Scientist: The target is Regulator of ribonuclease activity B domain-containing protein: MAVLDVLIATAVSDTDLLRKLDAQGDRFSVPRDVEFLLKSPSADKATVVADFINDHQYGVAIAQGSEDSPSVLVVVNMAIEQHAIQSVSGFMACVCELFGLDYDGWGCVVQAART

The starting nanobody, numbered sequentially along its chain, is: QVQLQESGGGLVQPGSSLRLSCAASGFTFSDYYMHWVRQAPGKGPEWVSIISLVLGTTNYATSVKGRFSISRDNPSKTLYLQMNSLRPEDSAVYYCARDREPFFVGGFTLSSLDYRGQGTQVTVSS

Folding the sequences together gives this model.
Amino acid sequence: MAVLDVLIATAVSDTDLLRKLDAQGDRFSVPRDVEFLLKSPSADKATVVADFINDHQYGVAIAQGSEDSPSVLVVVNMAIEQHAIQSVSGFMACVCELFGLDYDGWGCVVQAART
Amino acid sequence: QVQLQESGGGLVQPGSSLRLSCAASGFTFSDYYMHWVRQAPGKGPEWVSIISLVLGTTNYATSVKGRFSISRDNPSKTLYLQMNSLRPEDSAVYYCARDREPFFVGGFTLSSLDYRGQGTQVTVSS
């Protein structure tokens, strides 16, 4: 799969997530903990990527998961306006392509206005 | 196959505490936002609480905020709900539920949920 196809699919998925959050009344400008999930073929690779992310302060990264499903969870406290979240999500997708991980996307808890 | 099994319910007096547990199997538990949902007899399901992956961002229905606390232990694949200061209106079958997608939209609605267990009964009466 070409890198461009991965990045396009990522941008489409990010847009779909933003639509779901908007439908639930999320206020994109409110900072929250955004969690990015990077699936790894091995615990060693997960550790290398987590160290890289932590060392350069791209987020708080935790290498985790079971022996048959290693992963890196990256947490960034940020607002989720489209430009901001797509730039960070796109970075995570690129890191995954460069290191041979699979990017599973991001999530957060809805930050709704008053209900 | 995906399985969720709730436990810890019971009959208690108002003001009591209970801790519910949910054992998960058949999926990568640490990849999913998890929820508690409850259903009282003759009523529709009511969303109770959500927890995110590791750092534990949480949210609660206004009716339980300040009294209930959701937590998870990813190594043991277990979700918890600590219920304090229980009231008769908290009586319901409590279900744990998995969010629909691994990319996670942490929603307040039942339509965001994929699977739930068989439930555990909580009854609060004097």

All structures here are computed, so every effect on binding is a prediction rather than a measurement.

If we make L55S in the binder, would you call the result stronger or weaker?

Colleague: Stronger, by prediction. In CDR2, L55 rests against the target's V75. Serine instead meets the target's D33 and E35 and hydrogen-bonds to E35 through its backbone, while binder Y33 gains contact with target V109. A small polar residue probably suits this acidic spot better. L55S is carried forward.

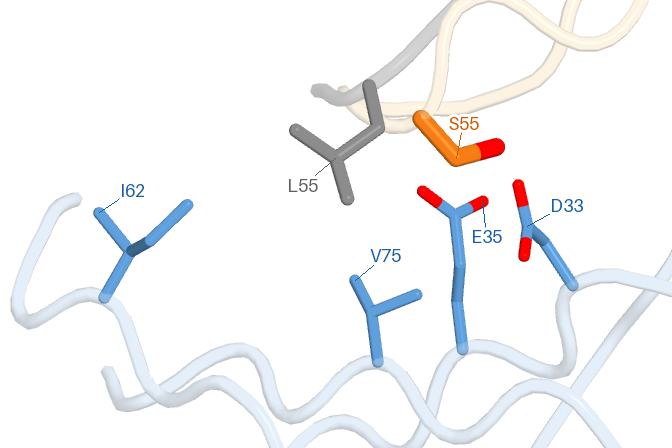
L55S beside target D33, E35 and V75, with the old side chain gray, the new one orange and target residues blue. Each close-up shows one of several predicted models, with close polar atoms joined by dashes; the text counts only contacts that most of the models share.

Scientist: Is F103Q an upgrade over the running best?

Colleague: No, it's a predicted sideways move. In CDR3, F103 lies against the target's L37, D104, G105 and W106, and glutamine keeps only the G105 contact. The ring's broad coverage apparently adds little. F103 stays.

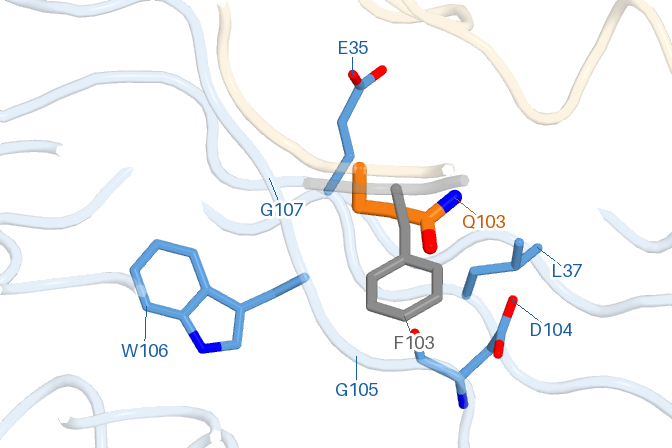
F103Q with target L37, D104, G105 and W106.

Scientist: Does F104Y hurt binding?

Colleague: No, modelled binding is essentially unchanged. The binder's F104 only grazes target L17 and G107, while tyrosine settles against K20 on a target helix. That contact brings no clear benefit, so the swap is dropped.

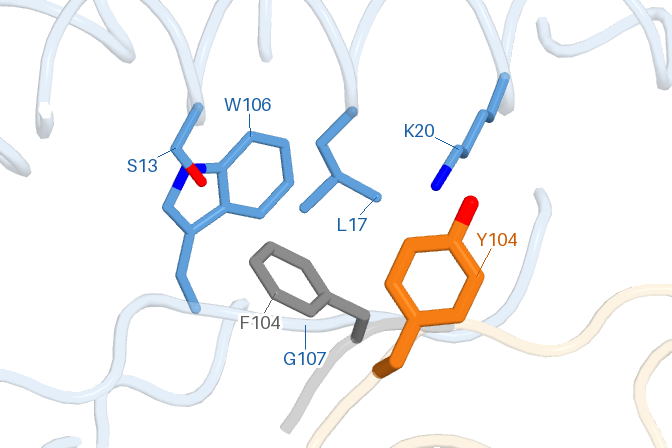
F104Y with target L17, K20 and G107.

Scientist: With S52G and F104Y together, is the binder stronger or weaker?

Colleague: Weaker, the prediction says. S52 in CDR2 lightly touches target E35 and V109, and glycine brushes only E35. Y104 contacts target L17 and hydrogen-bonds to K20, and binder T57 and E101 gain polar links to E35 and K20, respectively. But binder S55 loses its D33 contact and backbone bond to E35, and binder D31 leaves target L37. Since F104Y alone is neutral, suspicion falls on glycine, which may loosen CDR2. Neither swap is kept.

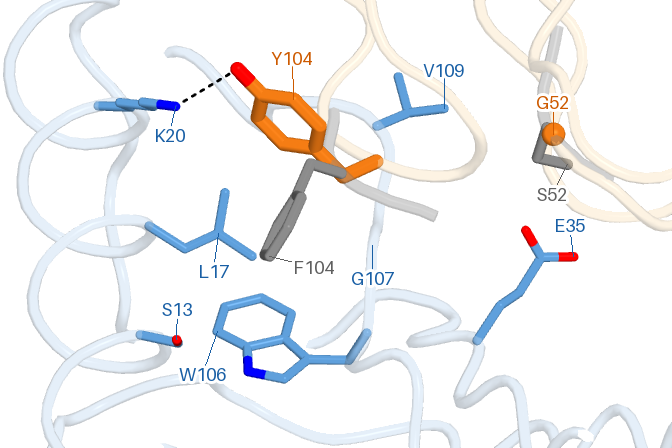
S52G and F104Y with target L17, K20, E35 and V109.

Scientist: Is S52Y an upgrade?

Colleague: No, it's a large predicted downgrade. The variant has no reliable placement on the target, so its contacts can't be read. Serine sits close to target E35 and V109, and I'd infer there is no room for an aromatic ring. S52 stays.

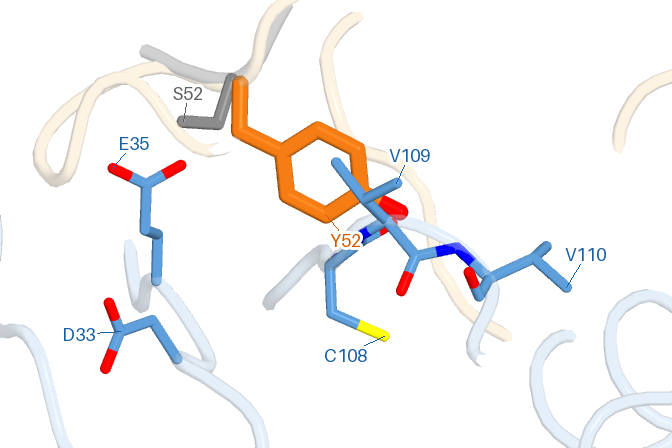
S52Y laid onto the earlier design's pose, near target E35, C108 and V109.

Scientist: Do S55Y and F104L together hurt binding?

Colleague: Yes, they're expected to. Y55 reaches the target's hydrophobic V60, I62 and V75 but gives up serine's contacts with D33 and E35, including the backbone bond. L104 merely skims target L17. Binder T57 gains a hydrogen bond to D33, while binder D31 loses target L37 and binder G107 loses its bond to target Q24. Bulk at 55 may be the trouble, as with leucine, but the swaps aren't separated here. Both are dropped.

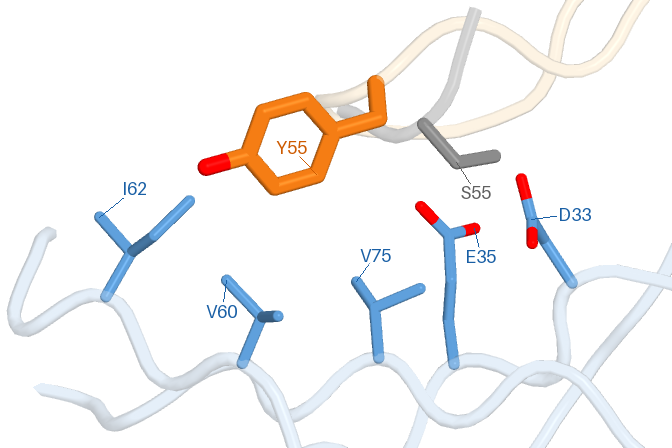
S55Y with target D33, E35, V60, I62 and V75.

Scientist: Would S52V with L53Y give a stronger or weaker binder?

Colleague: Far weaker, as predicted binding goes, and no trustworthy bound arrangement emerges. In the running best, binder L53 nestles against target E35 and L73, with its backbone bonded to E35. Either a branched valine or a bulky tyrosine could disturb that close fit, and I can't say which is responsible. Neither is kept.

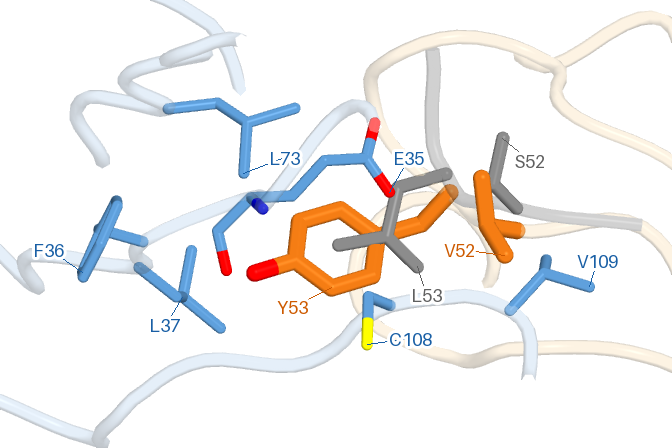
S52V and L53Y laid onto the earlier design's pose, near target E35, L73 and V109.

Scientist: Is S30R with F103P an upgrade over the running best?

Colleague: Yes, it's a predicted upgrade. In CDR1, S30 hardly reaches target Q64, whereas the longer arginine lies against it and hydrogen-bonds to the backbone of target S69. P103 makes only faint contacts where phenylalanine made full ones, but its neighbours gain backbone-to-backbone bonds: binder F104 with target W106, and binder G106 with target C108 and V110. Binder G107 loses its bond to Q24. Proline may shape CDR3 for pairing with the target strand, though neither swap can take sole credit. Both are carried forward.

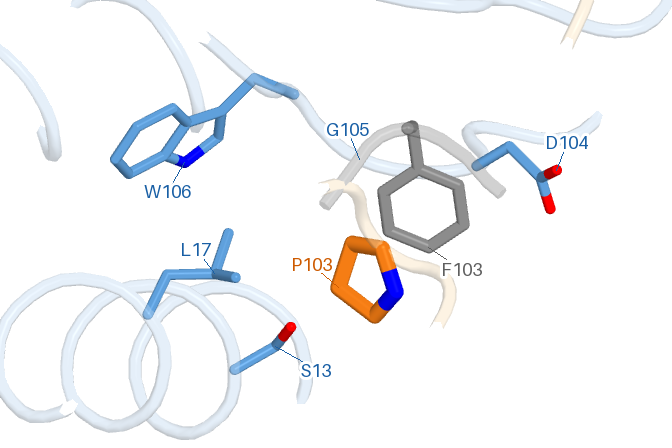
F103P, with the old binder laid onto the new pose, near target D104, G105 and W106.

Scientist: Does S55H hurt binding?

Colleague: Yes, computed binding is weaker. S55 now touches target D33, E35 and V75, bonding to E35 through both backbone and side chain. Histidine holds no lasting contact. Binder Y33 also loses target V109, and F104 loses its backbone bond to target W106. Polarity alone seems insufficient at 55, where small size probably matters too. Serine stays.

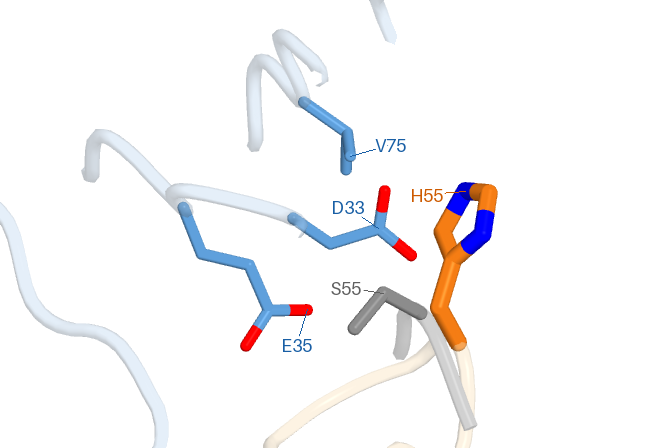
S55H with target D33, E35 and V75.

Scientist: If we make F104Y and V105G, is the result stronger or weaker?

Colleague: Neither; it's predicted to be comparable. Binder F104 lies against target W106 and G107 with a backbone bond to W106, whereas tyrosine makes only glancing contacts. Binder V105 leans on L17, K20 and L21 of the target helix, and glycine just brushes L17. The thinner contacts don't explain why the variant holds level. The running best stands.

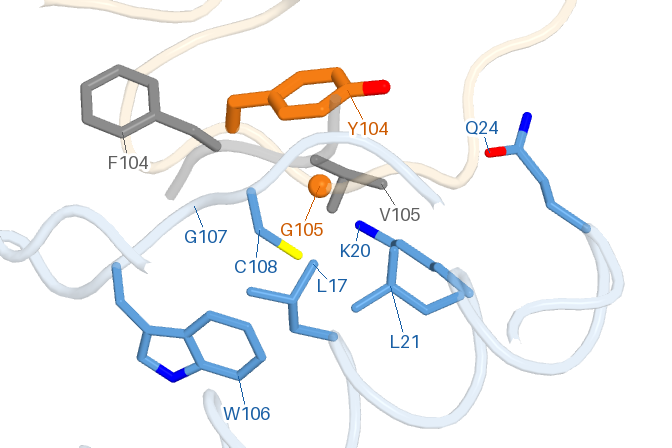
F104Y and V105G with target L17, K20, L21, W106 and G107.

Scientist: Is T109D an upgrade?

Colleague: No, it's modelled as a sideways move. T109 in CDR3 scarcely meets target Q24. Aspartate sits against Q24 and adds a backbone hydrogen bond, but the cost of taking water away from a charged group may offset that. T109 stays.

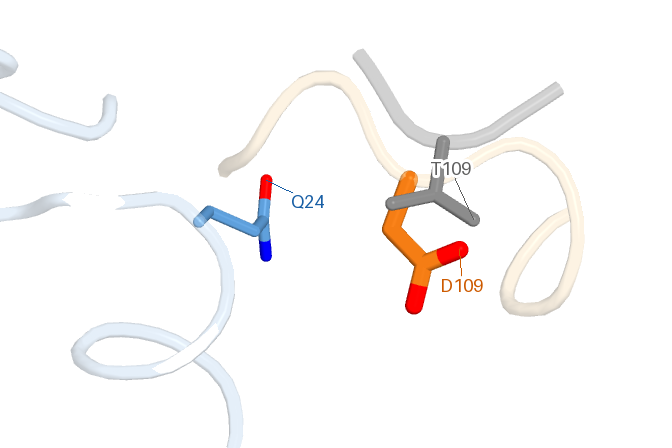
T109D with target Q24.

Scientist: Does S52R hurt binding?

Colleague: Yes, severely, according to the prediction. Arginine might seem a natural partner for the target's E35, but the variant can't be placed with any confidence. Every larger residue tried at 52 has this result, alone or paired, which suggests that space matters more than charge. The swap is dropped.

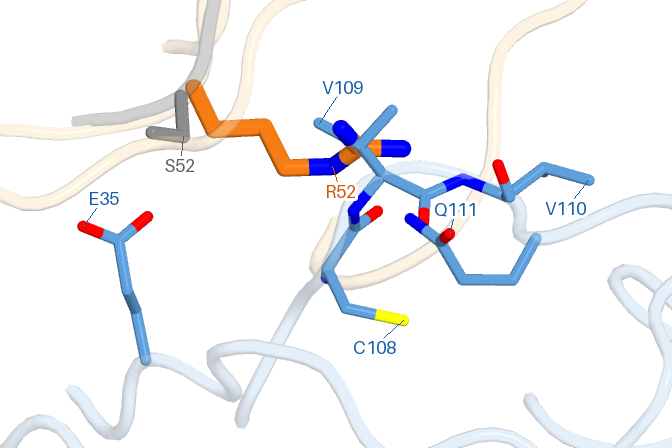
S52R laid onto the earlier design's pose, near target E35, V109 and Q111.

Scientist: Would P103H make the binder stronger or weaker?

Colleague: Neither; expected binding is about the same. In place of proline's light touches, histidine contacts target D104 and forms a backbone-to-backbone bond with target G107. Meanwhile the binder loses the F104 bond to W106, the S55 side-chain bond to E35 and the V105 contact with K20. Gains and losses plausibly cancel, and P103 stays.

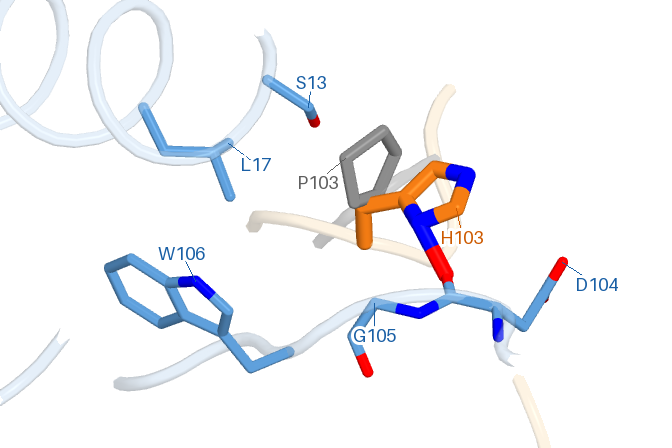
P103H with target D104, G105 and W106.

Scientist: Is V105G alone an upgrade over the running best?

Colleague: Yes, the prediction makes it an upgrade. Glycine gives up valine's hold on target L17, K20 and L21 and only grazes C108. However, binder F104 now covers those helix residues, and its backbone pairs with target C108 instead of W106. Binder P103 settles onto W106 and E101 forms a salt bridge with K20, although S55 loses its side-chain bond to E35. Glycine probably lets the loop rearrange so that phenylalanine takes valine's place. The earlier pairing with F104Y shows no such gain, perhaps because a hydroxyl suits that largely hydrophobic patch less well. V105G is carried forward.

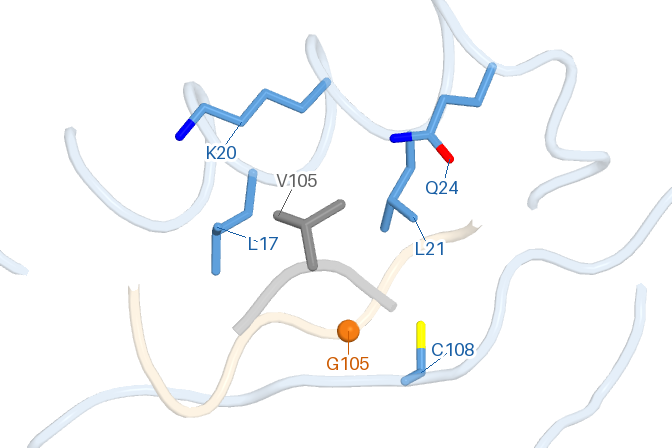
V105G with target L17, K20, L21 and C108.

Scientist: Do T28S and F104N together hurt binding?

Colleague: Yes, the predicted loss is large. In CDR1, T28 has only a faint contact with target S69, which serine loses. N104 gives up phenylalanine's seat on L17, K20 and L21 and its backbone bond to C108, and the salt bridge from E101 to K20 goes too. Binder S55 regains a bond to E35 and P103 meets target D104, without compensating. Losing the hydrophobic ring is the likelier cause, though it isn't isolated. Both swaps are dropped.

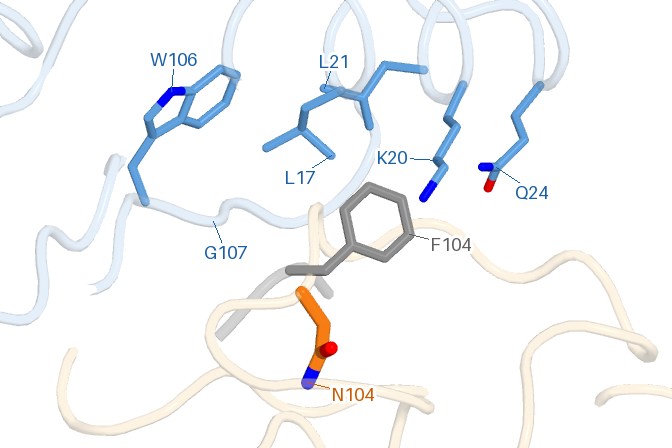
F104N with target L17, K20 and L21.

Scientist: With G107F in the binder, is the result stronger or weaker?

Colleague: Weaker, as modelled. Binder G107 hydrogen-bonds to target Q24 through its backbone. Phenylalanine instead lies against K20 and Q24, and binder F104 loses its backbone bond to target C108. The added bulk may pull CDR3 out of line with the strand. Glycine stays.

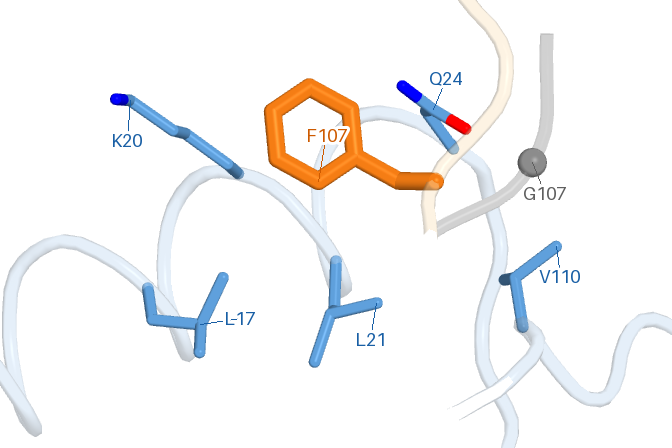
G107F with target K20 and Q24.

Scientist: Which design is best overall?

Colleague: The one carrying S30R, L55S, F103P and V105G. It is predicted to bind far better than the start, and its interface is modelled with confidence.

Its sequence is: QVQLQESGGGLVQPGSSLRLSCAASGFTFRDYYMHWVRQAPGKGPEWVSIISLVSGTTNYATSVKGRFSISRDNPSKTLYLQMNSLRPEDSAVYYCARDREPPFGGGFTLSSLDYRGQGTQVTVSS

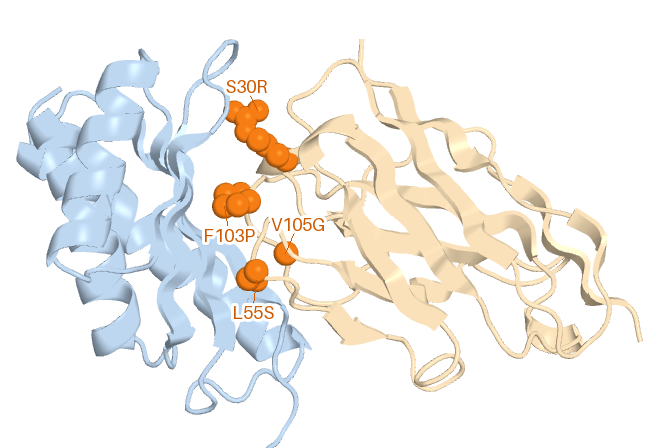
The whole final complex, target pale blue and binder pale orange, with the side chains changed by S30R, L55S, F103P and V105G as orange spheres.

Scientist: So what does this target want from a binder?

Colleague: The predictions favor surrounding target E35 with hydrogen bonds, from binder Y33 and the backbones of L53, V54 and S55. That goes with small serines at 52 and 55, and hydrophobic L53 and V54 against target L73. Binder Y33, I50 and T57 cover target V109.

In CDR3, they favor phenylalanine at 104 against the helix at L17, K20 and L21, followed by glycines at 105 to 107, with the loop's backbone bonding to target C108, V110 and Q24. Acidic binder residues D31 and E101 pair with target K39 and K20. R30 and P103 are favored as a pair, though 103 tolerates other residues, and binder position 109 accepts aspartate.

They disfavor replacing S52, especially with anything larger, and adding bulk at binder positions 55 or 107. A small polar residue at 104 is probably costly too. Here, a side chain that makes new contacts can still lower predicted binding when backbone hydrogen bonds are lost along the way.